The target was an Lrp/AsnC family transcriptional regulator from Paracoccus, or possibly one domain of it. Its site consisted of an exposed strand edge and a neighbouring helical surface.

Target sequence: MLDDTDRRILRHLLADPQADNAALADRAGVTTATLWRRLDRLRDRGILRATEARIDWRALGYAVEVSLRFTLDKTEPRAFDRFTAAARQLPEVIEIQTFLGSVDIRLSVIARDMGDWQRIYRDRILGLPHVTDIEPLMLVATIKDTAELTL

Starting minibinder, 92 residues: GELTLREEVDRMIDEAEEMIENFDPDETYAFRFRMRISDGREIFLLRQDTAVALVEFLAAGGDEEERARHLEEFRELARELRELVEEQERRQ

A model of the two together, with the target as the first chain:
């Protein structure tokens, strides 16, 4: 269970993820030793994870990232819960975005190359439950020297 | 209004052809298309494969040989996609 100190630490971490531990401890009103122990506990409990925003997926061999907008079956009251549970189990899904009051969900999916993306699409994405529509967004920029695809 | 499957496919291919015709290696391209699950698995996969061929054409940049290969693939897939949609319409 999160106490007030844990909540203060998390609020300041979210506000400035690049802050060093000394700055974060000062803003949260704790010692650096207390900060370290609290963060370690939050990681052990699965509440705090290394942010995916700090991972360079291309450096790890994932050349393709695709953004997909899903529209879910509005007549199924459990669509959102079932879809998100299934999506969370896909290792290639690195982000799930939702909007308040919306049944539309955006996934960010990584792949090693376009052939890998086609296999992931066929074998995993099309199996997600309660989907009525899929809208891929494919962006291509900086083609001259290195092909960087944001799909 | 909502477009028919044929209109959605024609729009998708026409937009892709415009990008190919006006290709500029310094440009950023955004390619977006909507697919309904009710359109069927074969249509669904072929639309995705066609979009991938376009993206690979754009990503090849200055590599003329690679662009030509992906263009040939795109046009073959686009032709197959149009034929499949037309056949499906005739059966309905």
């Amino acid at each position: 269970m999160l106490d007030d100190t844990d909540r203060r630490i998390l609020r300041h971490l979210l506000a400035d993820p690049q802050a060093d531990n000394a700055a974060l401890a000062d803003r949260a009103g704790v010692t650096t030793a207390t900060l370290w122990r609290r963060l370690d506990r939050l990681r052990d409990r699965g509440i705090l994870r290394a942010t995916e925003a700090r991972i360079d997926w291309r450096a790890l061999g994932y050349a393709v990232e695709v953004s997909l907008r899903f529209t879910l079956d509005k007549t199924e009251p459990r669509a959102f819960d079932r879809f998100t549970a299934a999506a969370r189990q896909l290792p290639e899904v690195i982000e799930i975005q939702t909007f308040l009051g919306s049944v539309d969900i955006r996934l960010s999916v990584i792949a090693r190359d376009m052939g890998d993306w086609q296999r992931i699409y066929r074998d995993r994405i099309l199996g997600l439950p309660h989907v009525t529509d899929i809208e891929p967004l494919m962006l291509v920029a900086t083609i001259k020297d290195t092909a960087e695809l944001t799909l | 209004g909502e477009l028919t499957l044929r209109e959605e496919v024609d729009r998708m291919i026409d937009e892709a052809e415009e990008m190919i015709e006006n290709f500029d290696p310094d440009e950023t391209y955004a390619f977006r298309f909507r697919m309904r699950i009710s359109d069927g698995r074969e249509i669904f996969l072929l639309r995705q494969d066609t979009a991938v061929a376009l993206v690979e054409f754009l990503a090849a940049g200055g590599d003329e040989e690679e662009r030509a290969r992906h263009l040939e693939e795109f046009r073959e897939l686009a032709r197959e996609l149009r034929e499949l949609v037309e056949e499906q319409e005739r059966r309905q």

Every structure here was modelled, and every binding outcome was predicted from the modelled interface rather than measured.

At the start, the binder's strand and the following loop, from Tyr29 to Ile37, made backbone hydrogen bonds along target residues Thr132 to Val140. The binder's second helix lay alongside, reaching target Met114, Gln118, Tyr121, Arg122 and Leu126. Each variant was made from the running best and compared with it.

## Variant 1: Phe44 to Arg, Val55 to Ala

Both substitutions fell in the binder's second helix, where Phe44 rested on target Leu126 and Ile134, and Val55 on target Met114, Met138 and Val140. The pair was predicted to weaken binding greatly, and the starting design was retained. The binder could not be placed reliably. A charge on one hydrophobic patch or lost packing on the other could have been responsible.

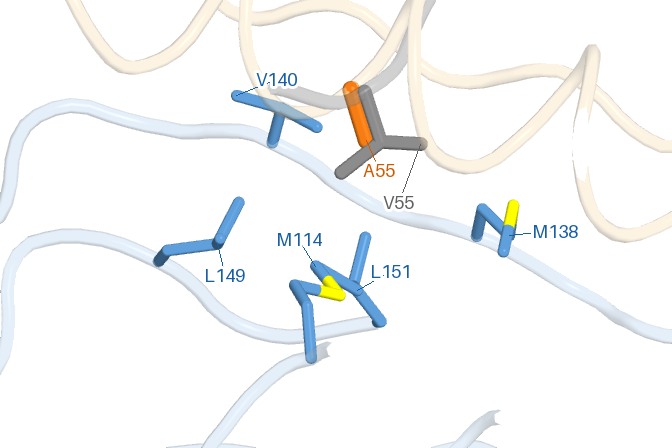
Binder Val55 to Ala near target Met114, Met138 and Val140, with the old side chain gray, the new one orange and target residues blue. Each close-up shows one of several predicted models, with close polar atoms joined by dashes; the text follows the consensus of the predictions, so the two can differ.

## Variant 2: Gln48 to Arg

Binder Gln48, in the same helix, lay against target Tyr121. Arginine brought a large predicted loss and was dropped. With no dependable model of the complex, the cause was uncertain, but a long, charged side chain may have been hard to bury beside the aromatic ring.

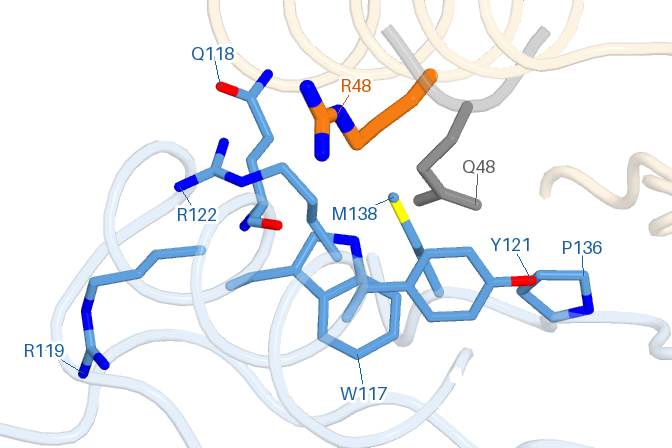
Binder Gln48 to Arg, with target Trp117, Tyr121, Arg122 and Met138.

## Variant 3: Thr28 to Ser

In the loop before the binder's strand, Thr28 contacted target Ala141. Serine came out ahead in the prediction and entered the running best. It only grazed target Val140, Ala141 and Thr142, so the contacts did not explain the gain.

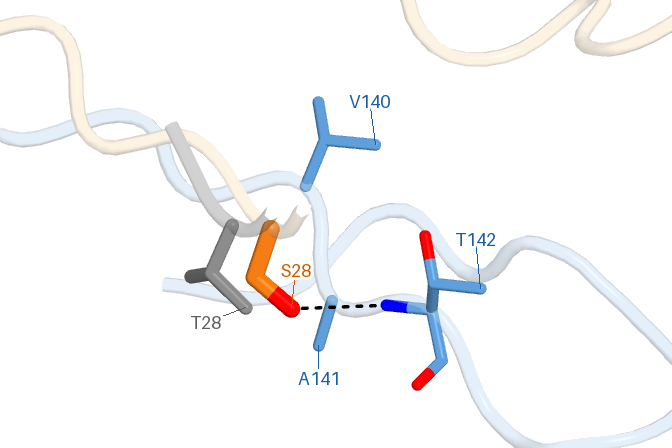
Binder Thr28 to Ser beside target Val140, Ala141 and Thr142.

## Variant 4: Glu27 to Lys, Met35 to Val

The binder's loop residue Glu27 brushed target Thr142, while Met35 in the strand made a backbone hydrogen bond with target Ile134 and leaned on Pro136. Together the substitutions were predicted to be neutral, and neither was kept. Lys27 remained peripheral. Val35 lost Pro136 but held the backbone bond, and binder Ile37 gained target Ile134 as binder Leu45 lost target Leu126. Preserved strand pairing may have made the exchange tolerable.

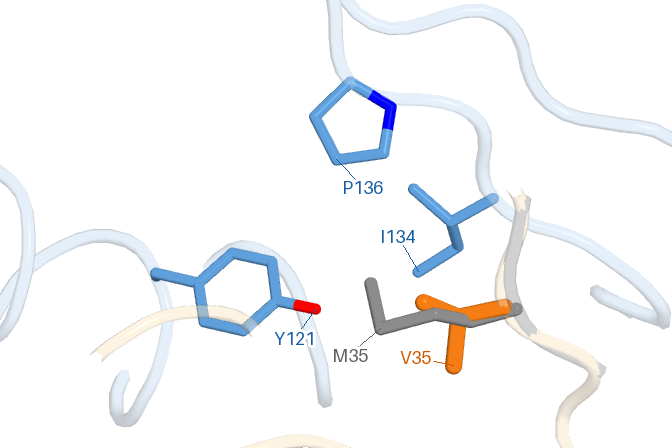
Binder Met35 to Val near target Tyr121, Ile134 and Pro136.

## Variant 5: Arg34 to Glu, Val52 to Ile

Arg34 on the binder's strand formed a salt bridge with target Asp133, and Val52 on its helix sat against target Met114 and Gln118. This variant fell far behind in the prediction and was discarded. No trustworthy arrangement emerged. Glutamate might have repelled Asp133, or isoleucine crowded the helix contact, but their effects could not be separated.

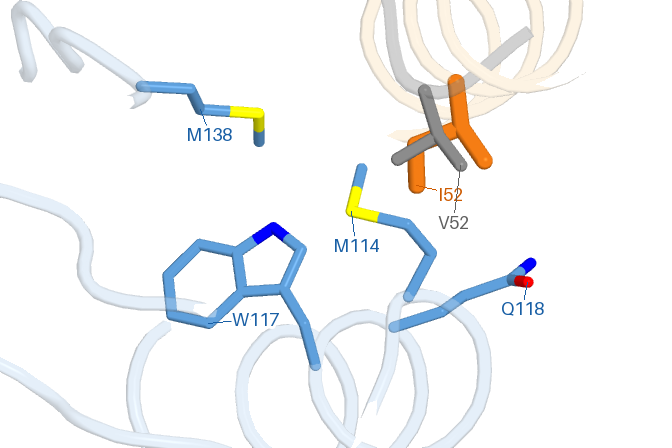
Binder Val52 to Ile, with target Met114, Trp117, Gln118 and Met138.

## Variant 6: Arg32 to Ser, Phe44 to Ala

The binder's strand residue Arg32 made a salt bridge with target Glu135, while Phe44 covered target Leu126 and Ile134. Shortening both was predicted to strengthen binding, and both substitutions were carried forward.

Ser32 now touched target Leu137. Ala44 kept Leu126 and made a hydrogen bond through its backbone to target Tyr121. Binder Ile37 picked up Ile134, although target Pro136 lost its backbone bond with binder Phe33 and its packing with Met35. Smaller side chains perhaps let the binder settle differently, though neither substitution could be credited alone.

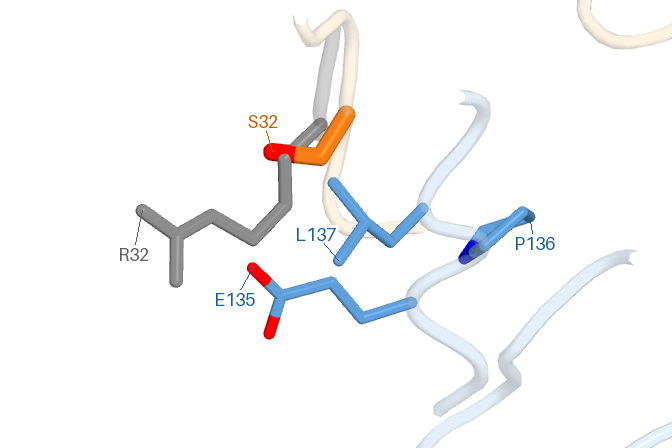
Binder Arg32 to Ser alongside target Glu135, Pro136 and Leu137.

## Variant 7: Leu45 to Lys

From the binder's second helix, Leu45 nestled among target Tyr121, Arg122 and Leu126. Lysine was predicted to be strongly deleterious, so leucine stayed. Only the Arg122 contact survived, suggesting that hydrophobic packing had been traded for an unfavourable meeting of positive charges.

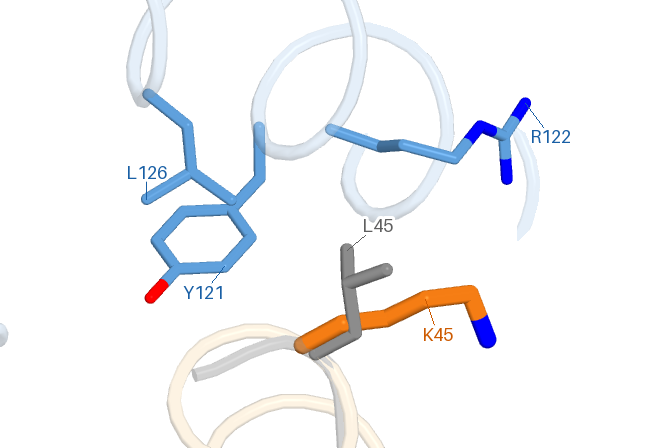
Binder Leu45 to Lys, with target Tyr121, Arg122 and Leu126.

## Variant 8: Arg36 to Val, Gln48 to Glu

Arg36, at the end of the binder's strand, skimmed target Thr132 and Asp133, and Gln48 by now touched target Trp117 as well as Tyr121. The result was a large predicted loss, and the pair was set aside. The modelled placement was too uncertain to interpret. Burying a charge at position 48 would fit the earlier arginine result, although Val36 could have contributed.

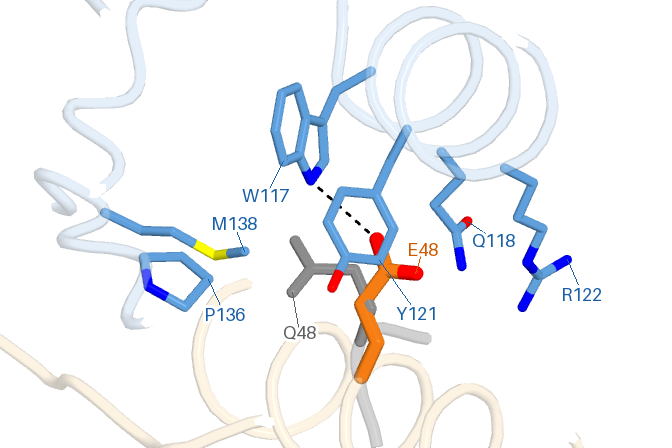
Binder Gln48 to Glu near target Trp117, Tyr121, Pro136 and Met138.

## Variant 9: Leu5 to Ala

Leu5, in the binder's first helix, had no persistent contact with the target. Predicted binding was essentially unchanged, and the running best stood. Alanine made no lasting contact either, as expected away from the interface.

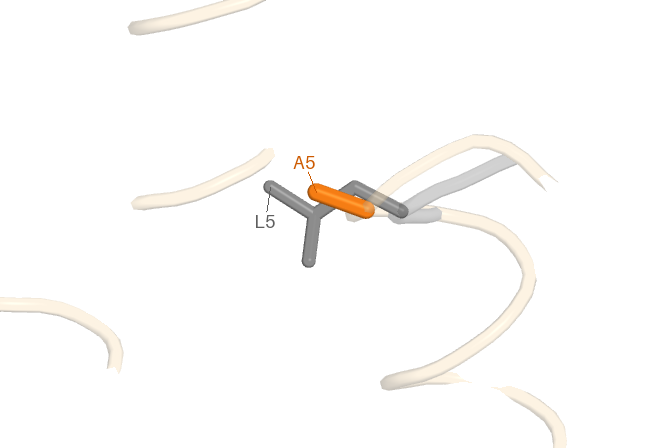
Binder Leu5 to Ala, with no target residue close enough to draw.

## Variant 10: Arg36 to Lys

Binder Arg36 lay at the fringe of target Thr132 and Asp133. Lysine came out level in the prediction and was not adopted. It kept the same charge and glancing contacts, which probably explained the tie, even though binder Arg34 gained a contact with target Glu135.

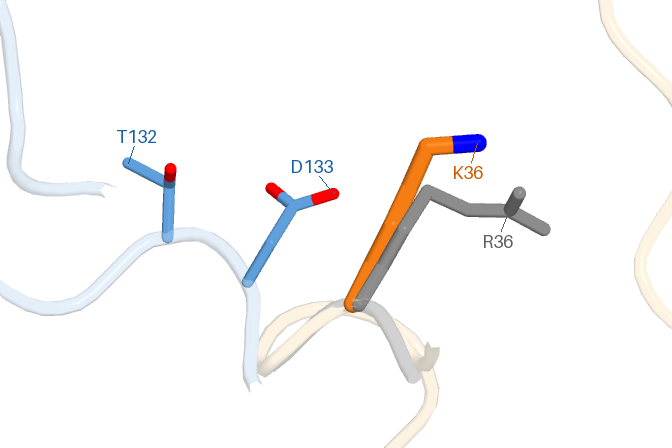
Binder Arg36 to Lys beside target Thr132 and Asp133.

## Variant 11: Gln48 to Met

The polar side chain of binder Gln48 lay against target Trp117 and Tyr121. Methionine was predicted to be beneficial and joined the running best. It kept both aromatic contacts and also reached Pro136 and Met138 on the target's strand. Elsewhere, binder Ser32 gained hydrogen bonds to target Glu135 and the Pro136 backbone, and binder Met35 regained Pro136. A flexible, nonpolar side chain apparently suited the hydrophobic space between the target's helix and strand.

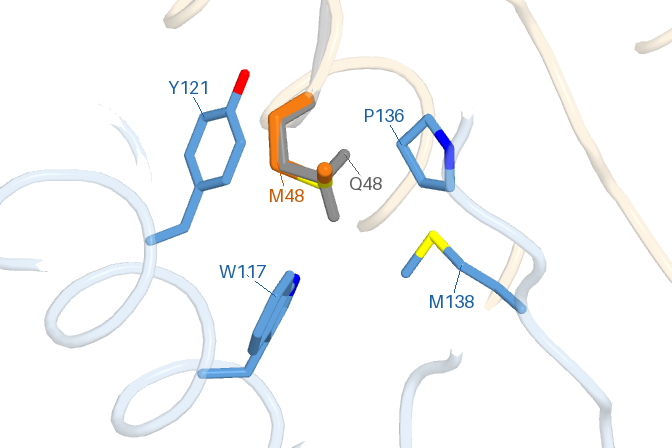
Binder Gln48 to Met, with target Trp117, Tyr121, Pro136 and Met138.

## Variant 12: Val52 to Tyr

One helical turn along, binder Val52 contacted target Met114 and Gln118. Tyrosine was predicted to weaken binding and was not kept. It held Met114 and reached target Val64 but lost Gln118. Binder Ala51 gained target Met138, while Val55 came off Met114. The ring may have been too bulky to preserve the surrounding fit.

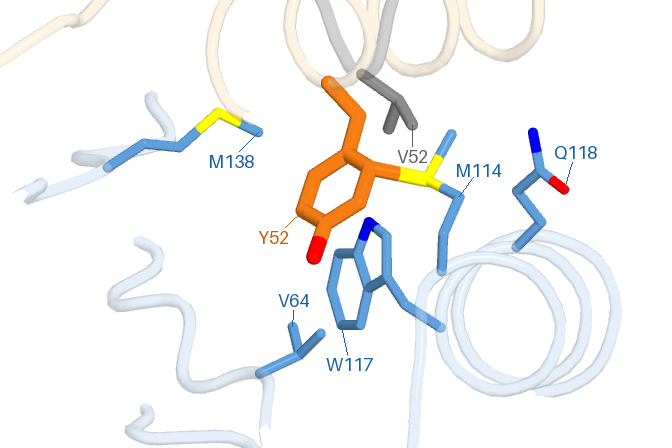
Binder Val52 to Tyr near target Val64, Met114 and Gln118.

## Variant 13: Met48 to Val

Binder Met48 spanned target Trp117, Tyr121, Pro136 and Met138. Valine came out behind in the prediction, so methionine remained. Val48 touched only Tyr121, and a new contact between binder Ala51 and Met138 did not compensate. The position seemed to need reach as well as hydrophobicity.

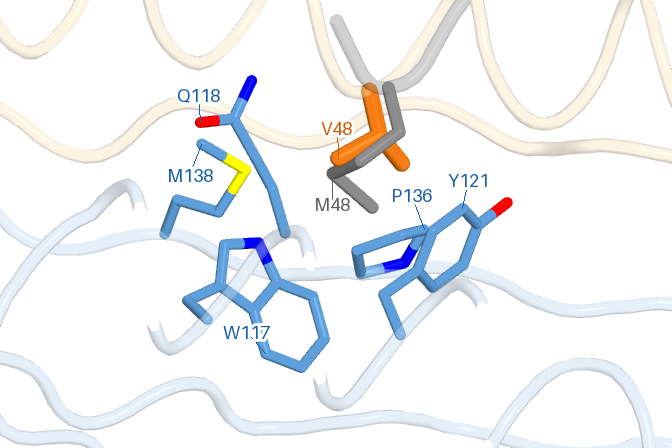
Binder Met48 to Val, with target Trp117, Tyr121, Pro136 and Met138.

## Variant 14: Phe33 to Ile

On the binder's strand, Phe33 rested against target Pro136 and had recovered its backbone hydrogen bond to it. Isoleucine gave a predicted loss and was dropped. It still touched Pro136 but lacked the bond, and binder Met35 lost its packing against target Ile134. The aromatic ring may have helped seat this stretch of strand.

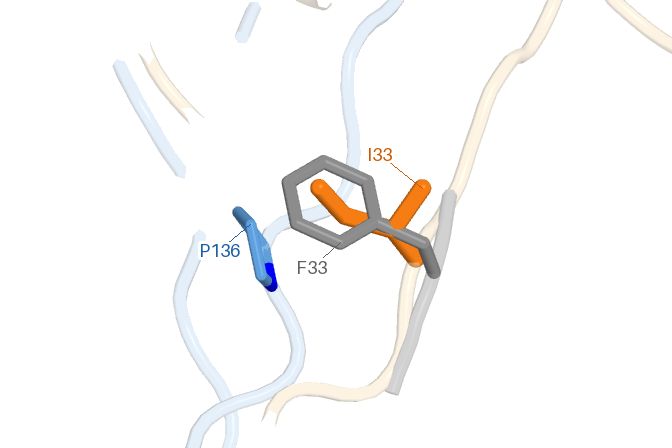
Binder Phe33 to Ile beside target Pro136.

## Variant 15: Val55 to Pro

Late in the binder's second helix, Val55 met target Met114, Met138 and Val140. Proline was predicted to weaken binding sharply, and valine was retained. Both Pro55 and binder Met48 lacked contact with Met138. Having no amide hydrogen, proline probably distorted the helix and disturbed packing beyond its own position.

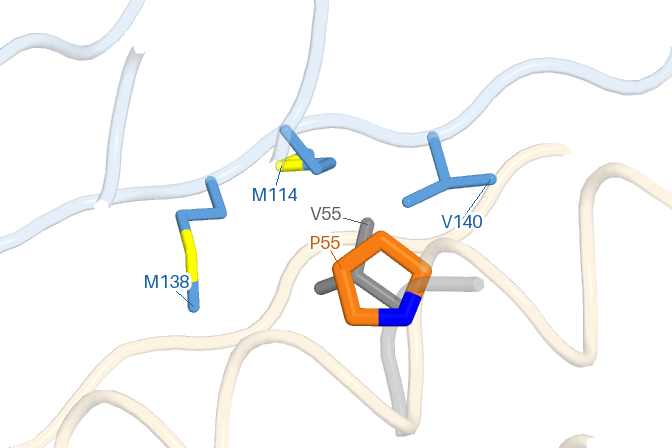
Binder Val55 to Pro, with target Met114, Met138 and Val140.

## Variant 16: Ala30 to Val, Arg34 to Leu

Along the binder's strand, Ala30 lightly touched target Leu137, Met138 and Leu139, and Arg34 paired with target Asp133. The combination was predicted to be neutral and was not carried forward. Val30 took over the Leu137 contact from binder Ser32, and Leu34 lay against Asp133 without a salt bridge. Either that bridge mattered little or the new packing offset its loss.

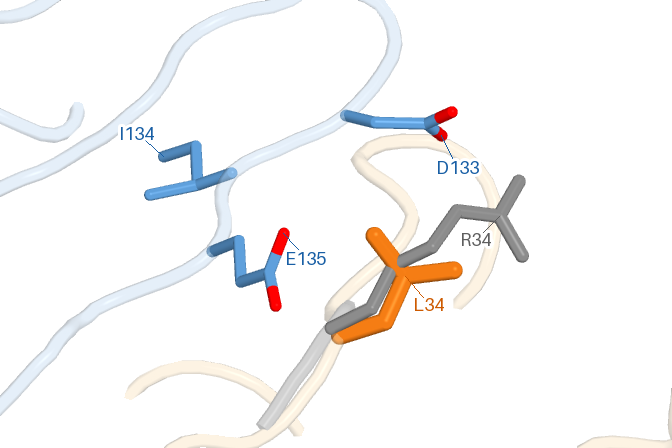
Binder Arg34 to Leu near target Asp133, Ile134 and Glu135, with the old binder laid onto the new pose.

## Variant 17: Met35 to Ile, Ala51 to Glu

Binder Met35 contacted target Tyr121, Ile134 and Pro136, while Ala51 in the second helix just reached target Met138. The pair was predicted to be highly deleterious and was rejected. Ile35 kept Pro136 and the backbone bond to Ile134 but lost its other packing, and Glu51 only grazed Pro136 and Met138. Binder Arg34 gained packing against target Asp133, but Phe31 lost its backbone bond to Met138 and Phe33 its packing against Pro136. Since valine had appeared tolerable at position 35, a charge near the hydrophobic patch was the likelier cause, though it was never tested alone.

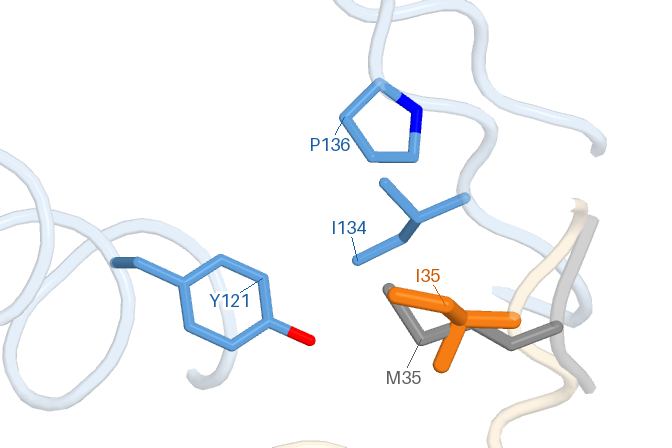
Binder Met35 to Ile, with target Tyr121, Ile134 and Pro136.

## The overall best design

Variant 11 was the overall best, far ahead of the start in the prediction and with a confidently modelled interface. It carried Thr28 to Ser, Arg32 to Ser, Phe44 to Ala and Gln48 to Met.

Final sequence: GELTLREEVDRMIDEAEEMIENFDPDESYAFSFRMRISDGREIALLRMDTAVALVEFLAAGGDEEERARHLEEFRELARELRELVEEQERRQ

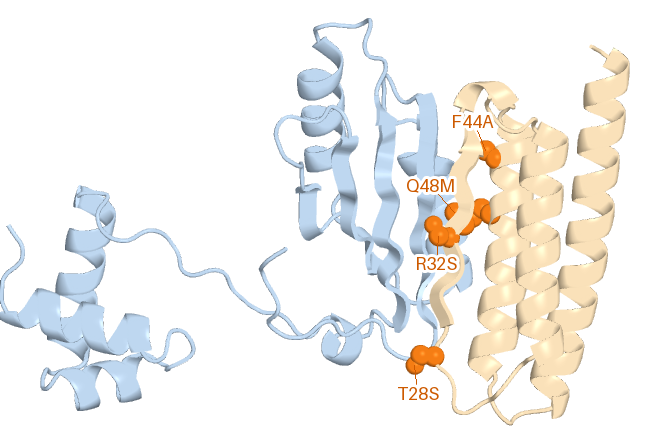
The final complex, with the target pale blue, the binder pale orange and side chains that differ from the start as orange spheres.

## What this target wanted

The predictions favored a binder that paired with the target's strand edge through the backbones of Tyr29, Phe31, Phe33, Met35 and Ile37, with phenylalanine preferred over isoleucine at 33. On the binder's helix they favored a long, flexible, nonpolar side chain at 48, leucine at 45, and compact valines at 52 and 55 facing target Met114. Small residues did well at binder position 28 and, as a pair, at 32 and 44, and neither salt bridge along the strand appeared indispensable.

The predictions argued against charge at binder positions 45 and 48, a short side chain at 48, a bulky ring at 52 and proline at 55. Arginine at 44 and glutamate at 34 or 51 also looked risky, though that evidence came only from paired substitutions.